# Antibody substitutions against ribosomal protein bL21

The target was large ribosomal subunit protein bL21 from Neorickettsia.

Target sequence: MLAVVEQGSKQYLVRKGQVISVEKISAEPGKEVEISCVKCVLDEEARPHFGVGTVKAKVLAQERGEKLVIFKKRRRKNSRRRNGHRQYVTILRVTDVTL

Starting antibody Fv, with the heavy chain (HC) and light chain (LC) each numbered sequentially: VH: EVQLVESGGGLIQPGGSLRLSCVVSGFTFDDYSMSWIRQAPGKGLEWVSVIYVMGVTDYADSVKGRFTISRDSSQNTLYLQMNSLRAEDTAVYYCARYYFYFSAWGQGTLVTVSS VL: DIQMTQSPSPLSASVGDRVTITCQASQDVSGRLNWYQQKPGKAPKLLIHDASSLHAGVPSRFSGSGSGTDFTFTISSLQPEDIATYYCQQSNFYPLTFGGGTKVEIK

This is the structural model for those sequences.
Amino acid sequence: MLAVVEQGSKQYLVRKGQVISVEKISAEPGKEVEISCVKCVLDEEARPHFGVGTVKAKVLAQERGEKLVIFKKRRRKNSRRRNGHRQYVTILRVTDVTL
Amino acid sequence: EVQLVESGGGLIQPGGSLRLSCVVSGFTFDDYSMSWIRQAPGKGLEWVSVIYVMGVTDYADSVKGRFTISRDSSQNTLYLQMNSLRAEDTAVYYCARYYFYFSAWGQGTLVTVSS
Amino acid sequence: DIQMTQSPSPLSASVGDRVTITCQASQDVSGRLNWYQQKPGKAPKLLIHDASSLHAGVPSRFSGSGSGTDFTFTISSLQPEDIATYYCQQSNFYPLTFGGGTKVEIK
Repeated sequence: MLAVVEQGSKQYLVRKGQVISVEKISAEPGKEVEISCVKCVLDEEARPHFGVGTVKAKVLAQERGEKLVIFKKRRRKNSRRRNGHRQYVTILRVTDVTL
Repeated sequence: EVQLVESGGGLIQPGGSLRLSCVVSGFTFDDYSMSWIRQAPGKGLEWVSVIYVMGVTDYADSVKGRFTISRDSSQNTLYLQMNSLRAEDTAVYYCARYYFYFSAWGQGTLVTVSS
Repeated sequence: DIQMTQSPSPLSASVGDRVTITCQASQDVSGRLNWYQQKPGKAPKLLIHDASSLHAGVPSRFSGSGSGTDFTFTISSLQPEDIATYYCQQSNFYPLTFGGGTKVEIK
């Protein structure tokens, strides 16, 4: 079972067990959260179900973006280009996708 | 220089317990997730466990409930507590630094579980 | 669990040959696909992360490409020191999984 979820300005195609890095969600590491914006769920036959379904995920970490990418971009692009380059991300493991 | 040094491997009977250690240096331990990976003799690589910086953990199904990953920031050391050992746990155990890929690996420590 | 299928295994080639190894995932891994080299008796070493990113200090003869479920690892000109087993590994799903490995040998 597969879901399209939205967090911040981005959409993610997810299924149980998947690890994603999303715009910050205010939750403690170790907590399970319900993703608030589920666009659709694709059932086992890939049939879409819009506006229904539940996606739960465990918060694995609260981090500043990928450390290597951030340091490399700062050296090449000047650290003053965009304040948003340094935003925190939340690392999630999808624990459940249900219709 | 990034270094990861495993220890604590050895020969143990089925049902026994063993604790592996991995001492790290050359990077800020508290900034990185850490993982254990194992390799049975003559076989491929198998992920065992991960621990994130703030202590969130996950495990392969084959070791859940028997193995416990932990970290001690004051000692720059990663641990794997292995209980209820089985013959199928026989492998070289590697510790590794993890952030969506295993960027640095230790040399490994051999665990042999045999009657 | 995500099955990772590598081919060929084993692979024989001559020094100077272009070597290509494929890795197929049972599901889309969103480019979270890494390649490691393991020489006999040694620990694995990261070569390529996130499908195509060359890890620091890795010679440029190594490269990776692909997306979705189909990934390719290439050695542009095989050197004697490249004799090893190569593993793909996905980080998009727990449990993290490795391919079965491809042993590269000299003809």

All structures and binding outcomes described here were computed, and none was measured.

## CDR-L3 and the CDR1 loops

The first mutant, LC Phe93Gly, was predicted to be damaging relative to the starting design, which served as the template. In CDR-L3, the phenylalanine had rested against target Arg15, Gly17 and Gln18, while its neighbours LC Asn92 and Tyr94 made backbone hydrogen bonds to target Val19 and Gly17. The mutant could not be placed reliably on the target. Glycine probably both removed a packing surface and loosened the backbone that made those bonds.

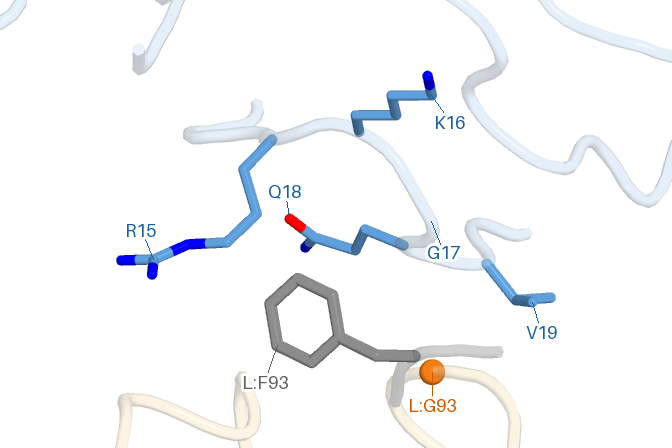
LC Phe93Gly beside target Arg15 to Val19, with the old side chain in gray, the new residue in orange and the target's residues in blue. In every panel, a dashed line is a polar contact in that particular model; the text counts only contacts that most of the models share.

HC Ser33Gly, in CDR-H1, was predicted to be tolerated. Serine and glycine both only grazed target Glu63, so the hydroxyl seemed to contribute little in this setting. With nothing gained, the template was kept.

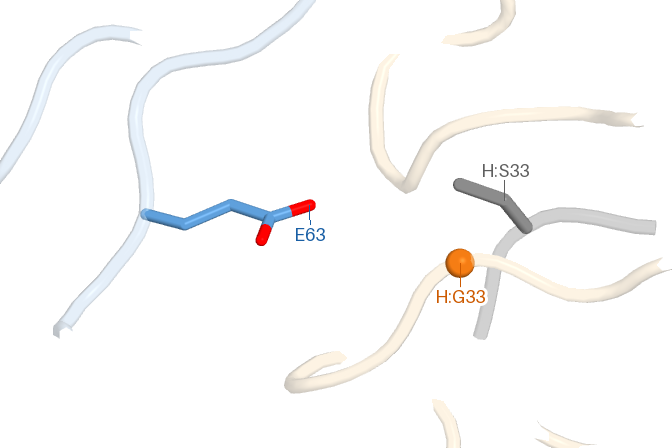
HC Ser33Gly, shown with target Glu63.

A neutral prediction also followed for LC Ser30His, in CDR-L1. The larger histidine made the same marginal contact with target Gln18 as serine had, suggesting a peripheral position with room to spare. It was not adopted.

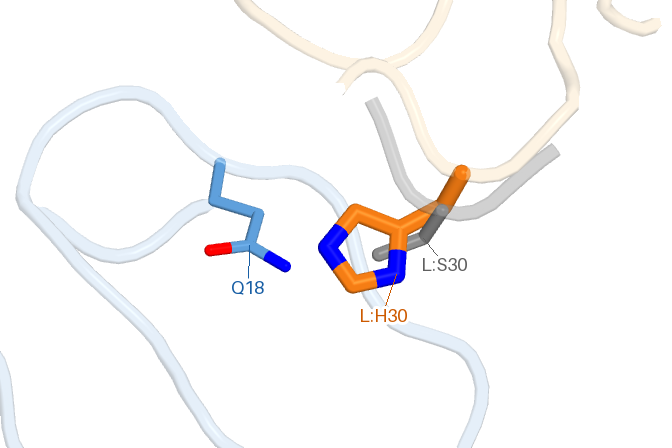
LC Ser30His, shown with target Gln18.

## Aromatic residues in CDR-H2, CDR-H3 and CDR-L3

HC Tyr52Arg was predicted to be severely damaging. The CDR-H2 tyrosine had lain against target Leu60, and the mutant had no dependable binding arrangement. A flexible, charged side chain was probably a poor replacement for a flat ring on this nonpolar patch, particularly with target Lys58 and Arg93 in the vicinity.

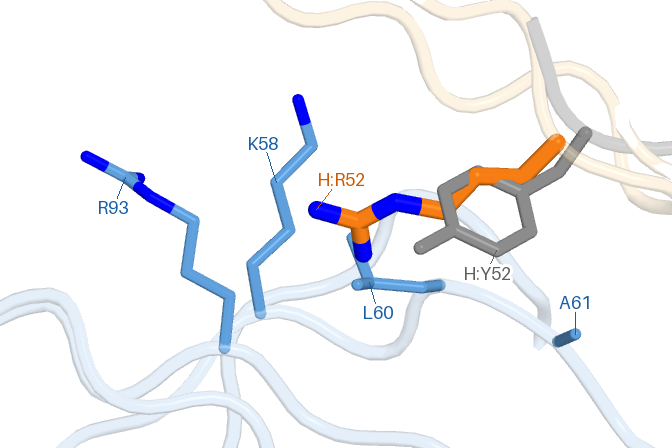
HC Tyr52Arg, laid onto the template's pose, with target Lys58, Leu60, Ala61 and Arg93.

For HC Tyr99Pro, in CDR-H3, the predicted damage was also large. Tyrosine had packed against target Glu63 and Glu66, whereas the proline mutant's placement was uncertain. Proline restricts the backbone and lacks an amide hydrogen, so it may have distorted the loop and displaced the adjacent HC Phe100 from target Val19 and Ile91.

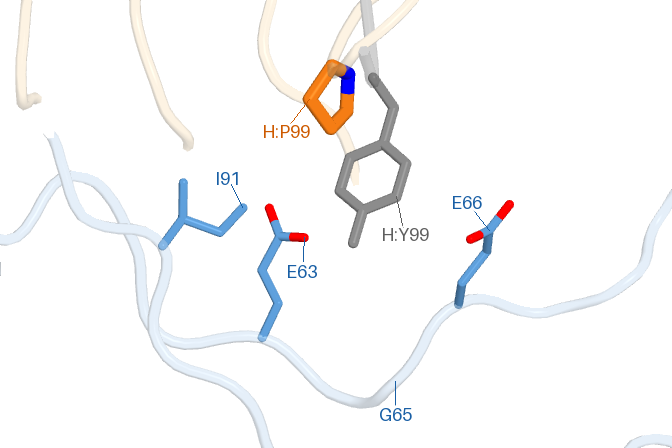
HC Tyr99Pro, shown with target Glu63, Gly65, Glu66 and Ile91.

LC Phe93Trp was predicted to be highly damaging. No trustworthy complex emerged to show what became of the phenylalanine's contacts with target Arg15, Gly17 and Gln18. Aromatic character alone was evidently insufficient, and the larger indole may not have fitted where the two backbones ran close together.

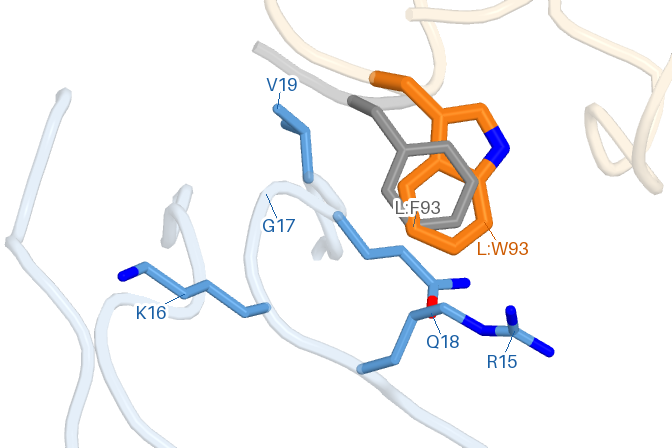
LC Phe93Trp, shown with target Arg15 to Val19.

The HC Tyr52Phe mutant was likewise predicted to be strongly damaging, and its position on the target was unresolved. Only the hydroxyl had been removed. The tyrosine's contact with target Leu60 was a packing interaction that phenylalanine should also be able to make, so the contacts did not explain this result.

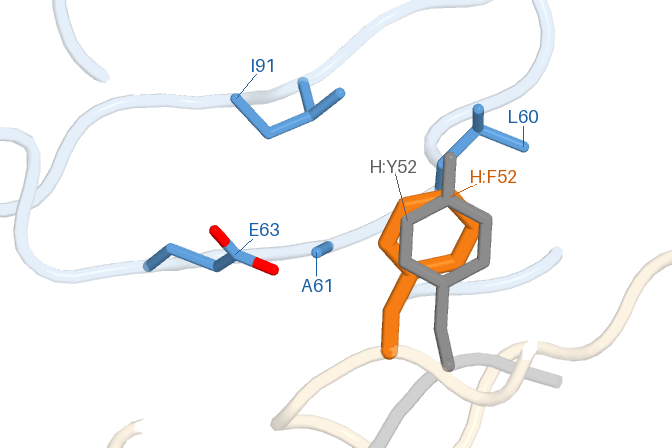
HC Tyr52Phe, shown with target Leu60, Ala61, Glu63 and Ile91.

With LC Phe93Pro, the prediction was again one of severe damage. The ring that had covered target Arg15, Gly17 and Gln18 was gone, and no reliable complex was obtained. Proline may also have bent the backbone out of register with the target. Taken with glycine and tryptophan, this suggested that the site needed both a ring of the right size and an undisturbed backbone. The starting design remained the template.

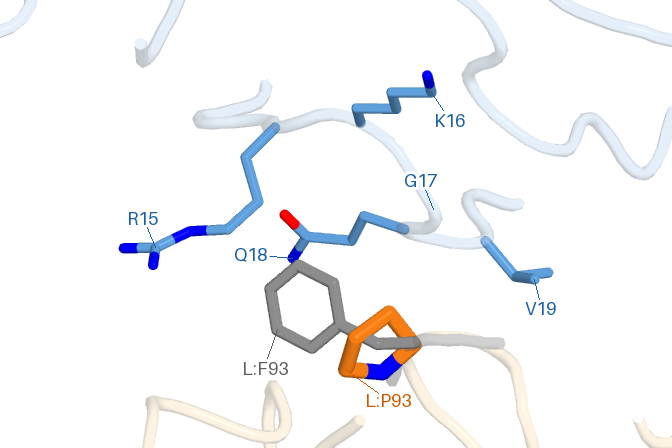
LC Phe93Pro, shown with target Arg15 to Val19.

## CDR-H3 and CDR-L1

HC Tyr101Lys was predicted to be advantageous, and this mutant became the template. Neither the old nor the new CDR-H3 side chain touched the target consistently. The gain appeared on the other chain, where LC Arg32 formed a hydrogen bond to the backbone of target Val19. The effect may therefore have been indirect, through a shift in the loops, although the contacts did not show how.

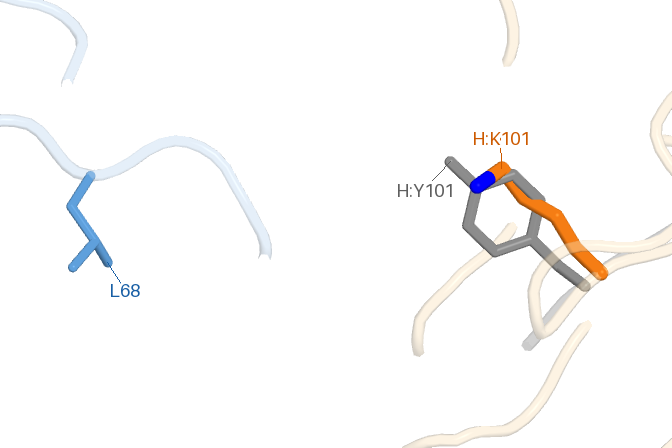
HC Tyr101Lys, shown with target Leu68.

Against this new template, LC Arg32His was predicted to be damaging. The CDR-L1 arginine's hydrogen bond to the target Val19 backbone disappeared, and histidine made no lasting contact in its place. The shorter side chain probably could not reach that backbone, so arginine was retained.

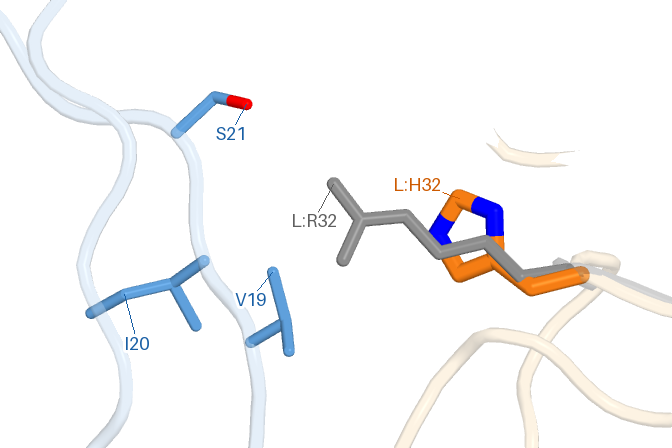
LC Arg32His, shown with target Val19, Ile20 and Ser21.

## The HC loops and target Leu60 to Glu66

The CDR-H2 substitution HC Met54Gln was predicted to be advantageous and was carried into the template alongside HC Lys101. Methionine had packed against target Pro29. Glutamine kept that contact, extended it to target Gln62 and hydrogen-bonded to the Gln62 backbone. An amide of similar length to methionine apparently suited this spot because it could both pack and pair with an exposed backbone group.

The surrounding contacts shifted as well. HC Tyr52 reached target Ala61, HC Phe100 settled against target Ser21, and HC Tyr99 exchanged a hydrogen bond with target Glu63 for one with Ser21. LC Gln27 lost both its packing and its hydrogen bond with target Arg15, a loss that the gains seemed to outweigh.

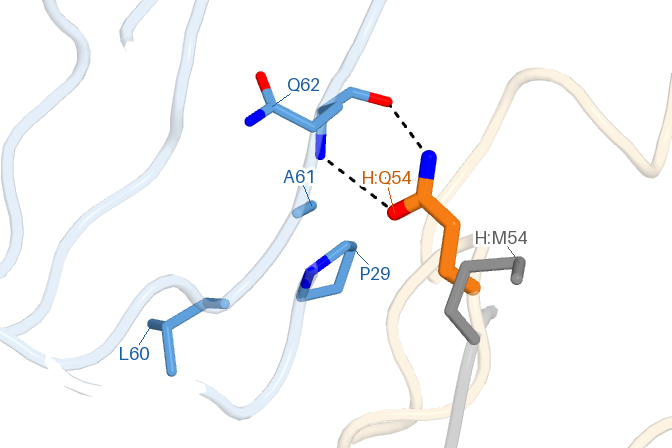
HC Met54Gln, shown with target Pro29, Leu60, Ala61 and Gln62.

HC Tyr99Asp was predicted to be tolerated. Tyrosine had hydrogen-bonded to target Ser21 and packed against Glu63 and Ile91, while aspartate held no steady contact. HC Phe100 also left target Ser21, and LC Asn92 lost its hydrogen bond to target Gln18. Possibly in compensation, hydrogen bonds formed from LC Gln27 to target Arg15, from LC Arg32 to the target Val19 backbone, and between the backbones of LC Tyr94 and target Gly17.

The ring was thus dispensable in this template, consistent with proline having acted through the backbone, though proline was tried in an earlier template. Tyrosine stayed, since aspartate offered no net gain.

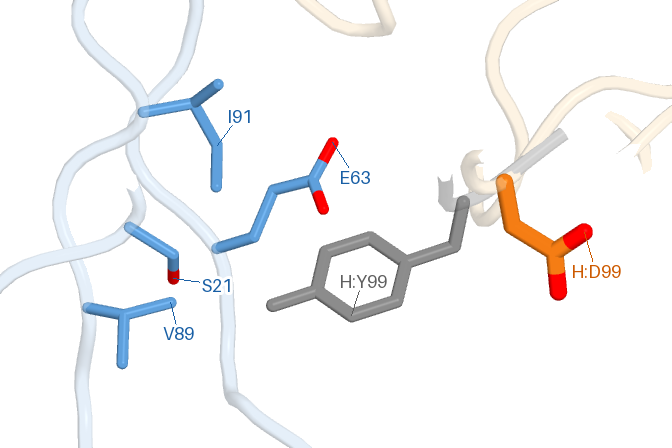
HC Tyr99Asp, shown with target Ser21, Glu63, Val89 and Ile91.

HC Tyr52Phe, repeated in the current template, was predicted to be damaging, though less so than before. Phenylalanine packed against target Leu60 and Ala61 just as tyrosine had. LC Asn92 lost its hydrogen bond to target Gln18, while LC Gln27 and Arg32 gained bonds to target Arg15 and the Val19 backbone. The same shifts had accompanied the tolerated HC Tyr99Asp, so they offered little explanation. The hydroxyl appeared to matter in both templates, for a reason the contacts did not reveal.

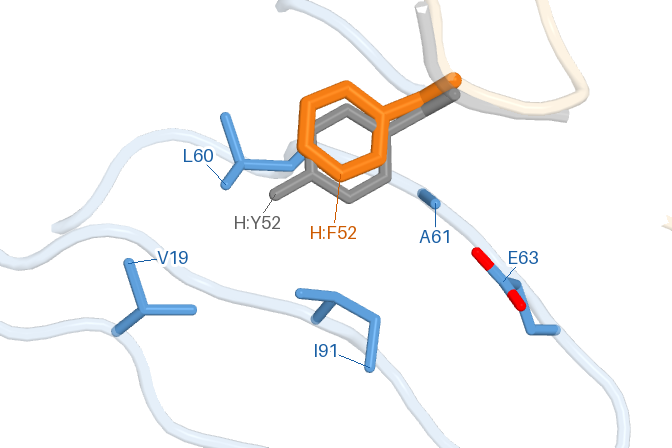
HC Tyr52Phe, shown with target Val19, Leu60, Ala61, Glu63 and Ile91.

Much greater damage was predicted for HC Tyr52Val. The short, branched side chain only brushed target Leu60 and Ala61. HC Phe100 lost its packing against target Ser21 and Ile91, and the HC Tyr99 hydrogen bond moved from target Ser21 back to Glu63. New packing of HC Gln54 against target Ala61 and HC Val56 against target Lys58 did not make up the difference. The tyrosine probably helped seat both HC loops, and it remained in the template.

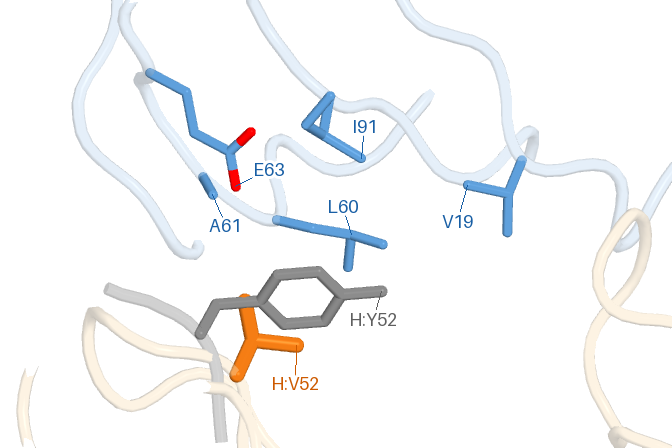
HC Tyr52Val, shown with target Val19, Leu60, Ala61, Glu63 and Ile91.

HC Tyr32Arg, in CDR-H1, was predicted to be advantageous and was adopted. Where tyrosine had made no persistent contact, arginine formed a salt bridge with target Glu63 and hydrogen bonds to the backbone of target Arg64 and Gly65. Its long side chain and guanidinium group were well suited to an acidic residue beside accessible backbone carbonyls. It also came close to the positively charged target Arg86, but any repulsion was apparently outweighed.

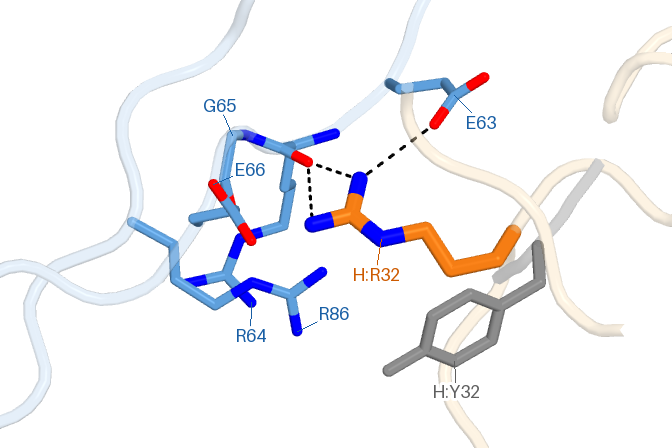
HC Tyr32Arg, shown with target Glu63, Arg64, Gly65, Glu66 and Arg86.

## The assembled interface

The best design overall combined HC Tyr101Lys, Met54Gln and Tyr32Arg with the unchanged LC. It was predicted to be far better than the starting design, and its interface was modelled with confidence.

Final sequences: VH: EVQLVESGGGLIQPGGSLRLSCVVSGFTFDDRSMSWIRQAPGKGLEWVSVIYVQGVTDYADSVKGRFTISRDSSQNTLYLQMNSLRAEDTAVYYCARYYFKFSAWGQGTLVTVSS VL: DIQMTQSPSPLSASVGDRVTITCQASQDVSGRLNWYQQKPGKAPKLLIHDASSLHAGVPSRFSGSGSGTDFTFTISSLQPEDIATYYCQQSNFYPLTFGGGTKVEIK

In this complex, HC Lys101 formed a salt bridge with target Glu66 that had not been seen when the lysine was introduced. HC Ser33 hydrogen-bonded to target Glu63, and HC Val53 packed against the same residue.

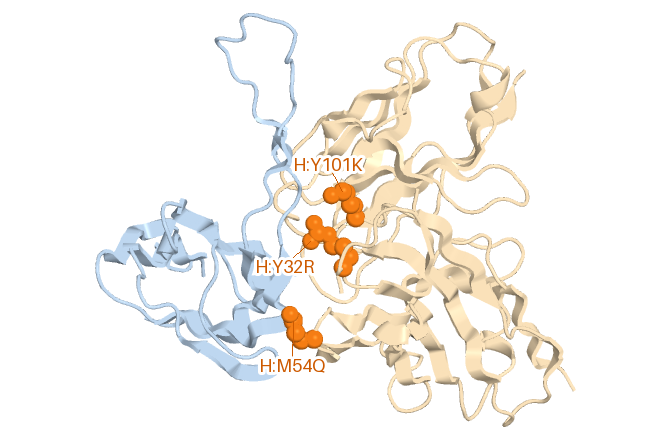
The whole final complex, with the target in pale blue, the binder in pale orange and the side chains that differ from the start as orange spheres.

## What the target wants from a binder

Along target Arg15 to Val19, the predictions favored phenylalanine at LC 93, flanked by LC Asn92, which paired with the Val19 backbone, and LC Tyr94, which packed against Val19. Arginine was preferred to histidine at LC 32, although its hydrogen bond came and went between designs.

Around target Pro29 and Leu60 to Gln62, they favored tyrosine at HC 52 and a side chain able to both pack and hydrogen-bond, glutamine, at HC 54. The acidic Glu63 and Glu66 were best met by long, positive side chains, arginine at HC 32 and lysine at HC 101. Other contacts came from residues that were never varied: HC Phe100 covered target Val19 to Ser21 and Ile91, HC Val56 lay against target Pro29 and Leu60, and HC Asp58 formed a salt bridge with target Arg93.

The predictions argued against glycine, tryptophan or proline at LC 93, proline at HC 99, and arginine, valine or even phenylalanine at HC 52. Histidine at LC 30, glycine at HC 33 and aspartate at HC 99 were tolerated in the templates where they were tried, but brought no predicted benefit.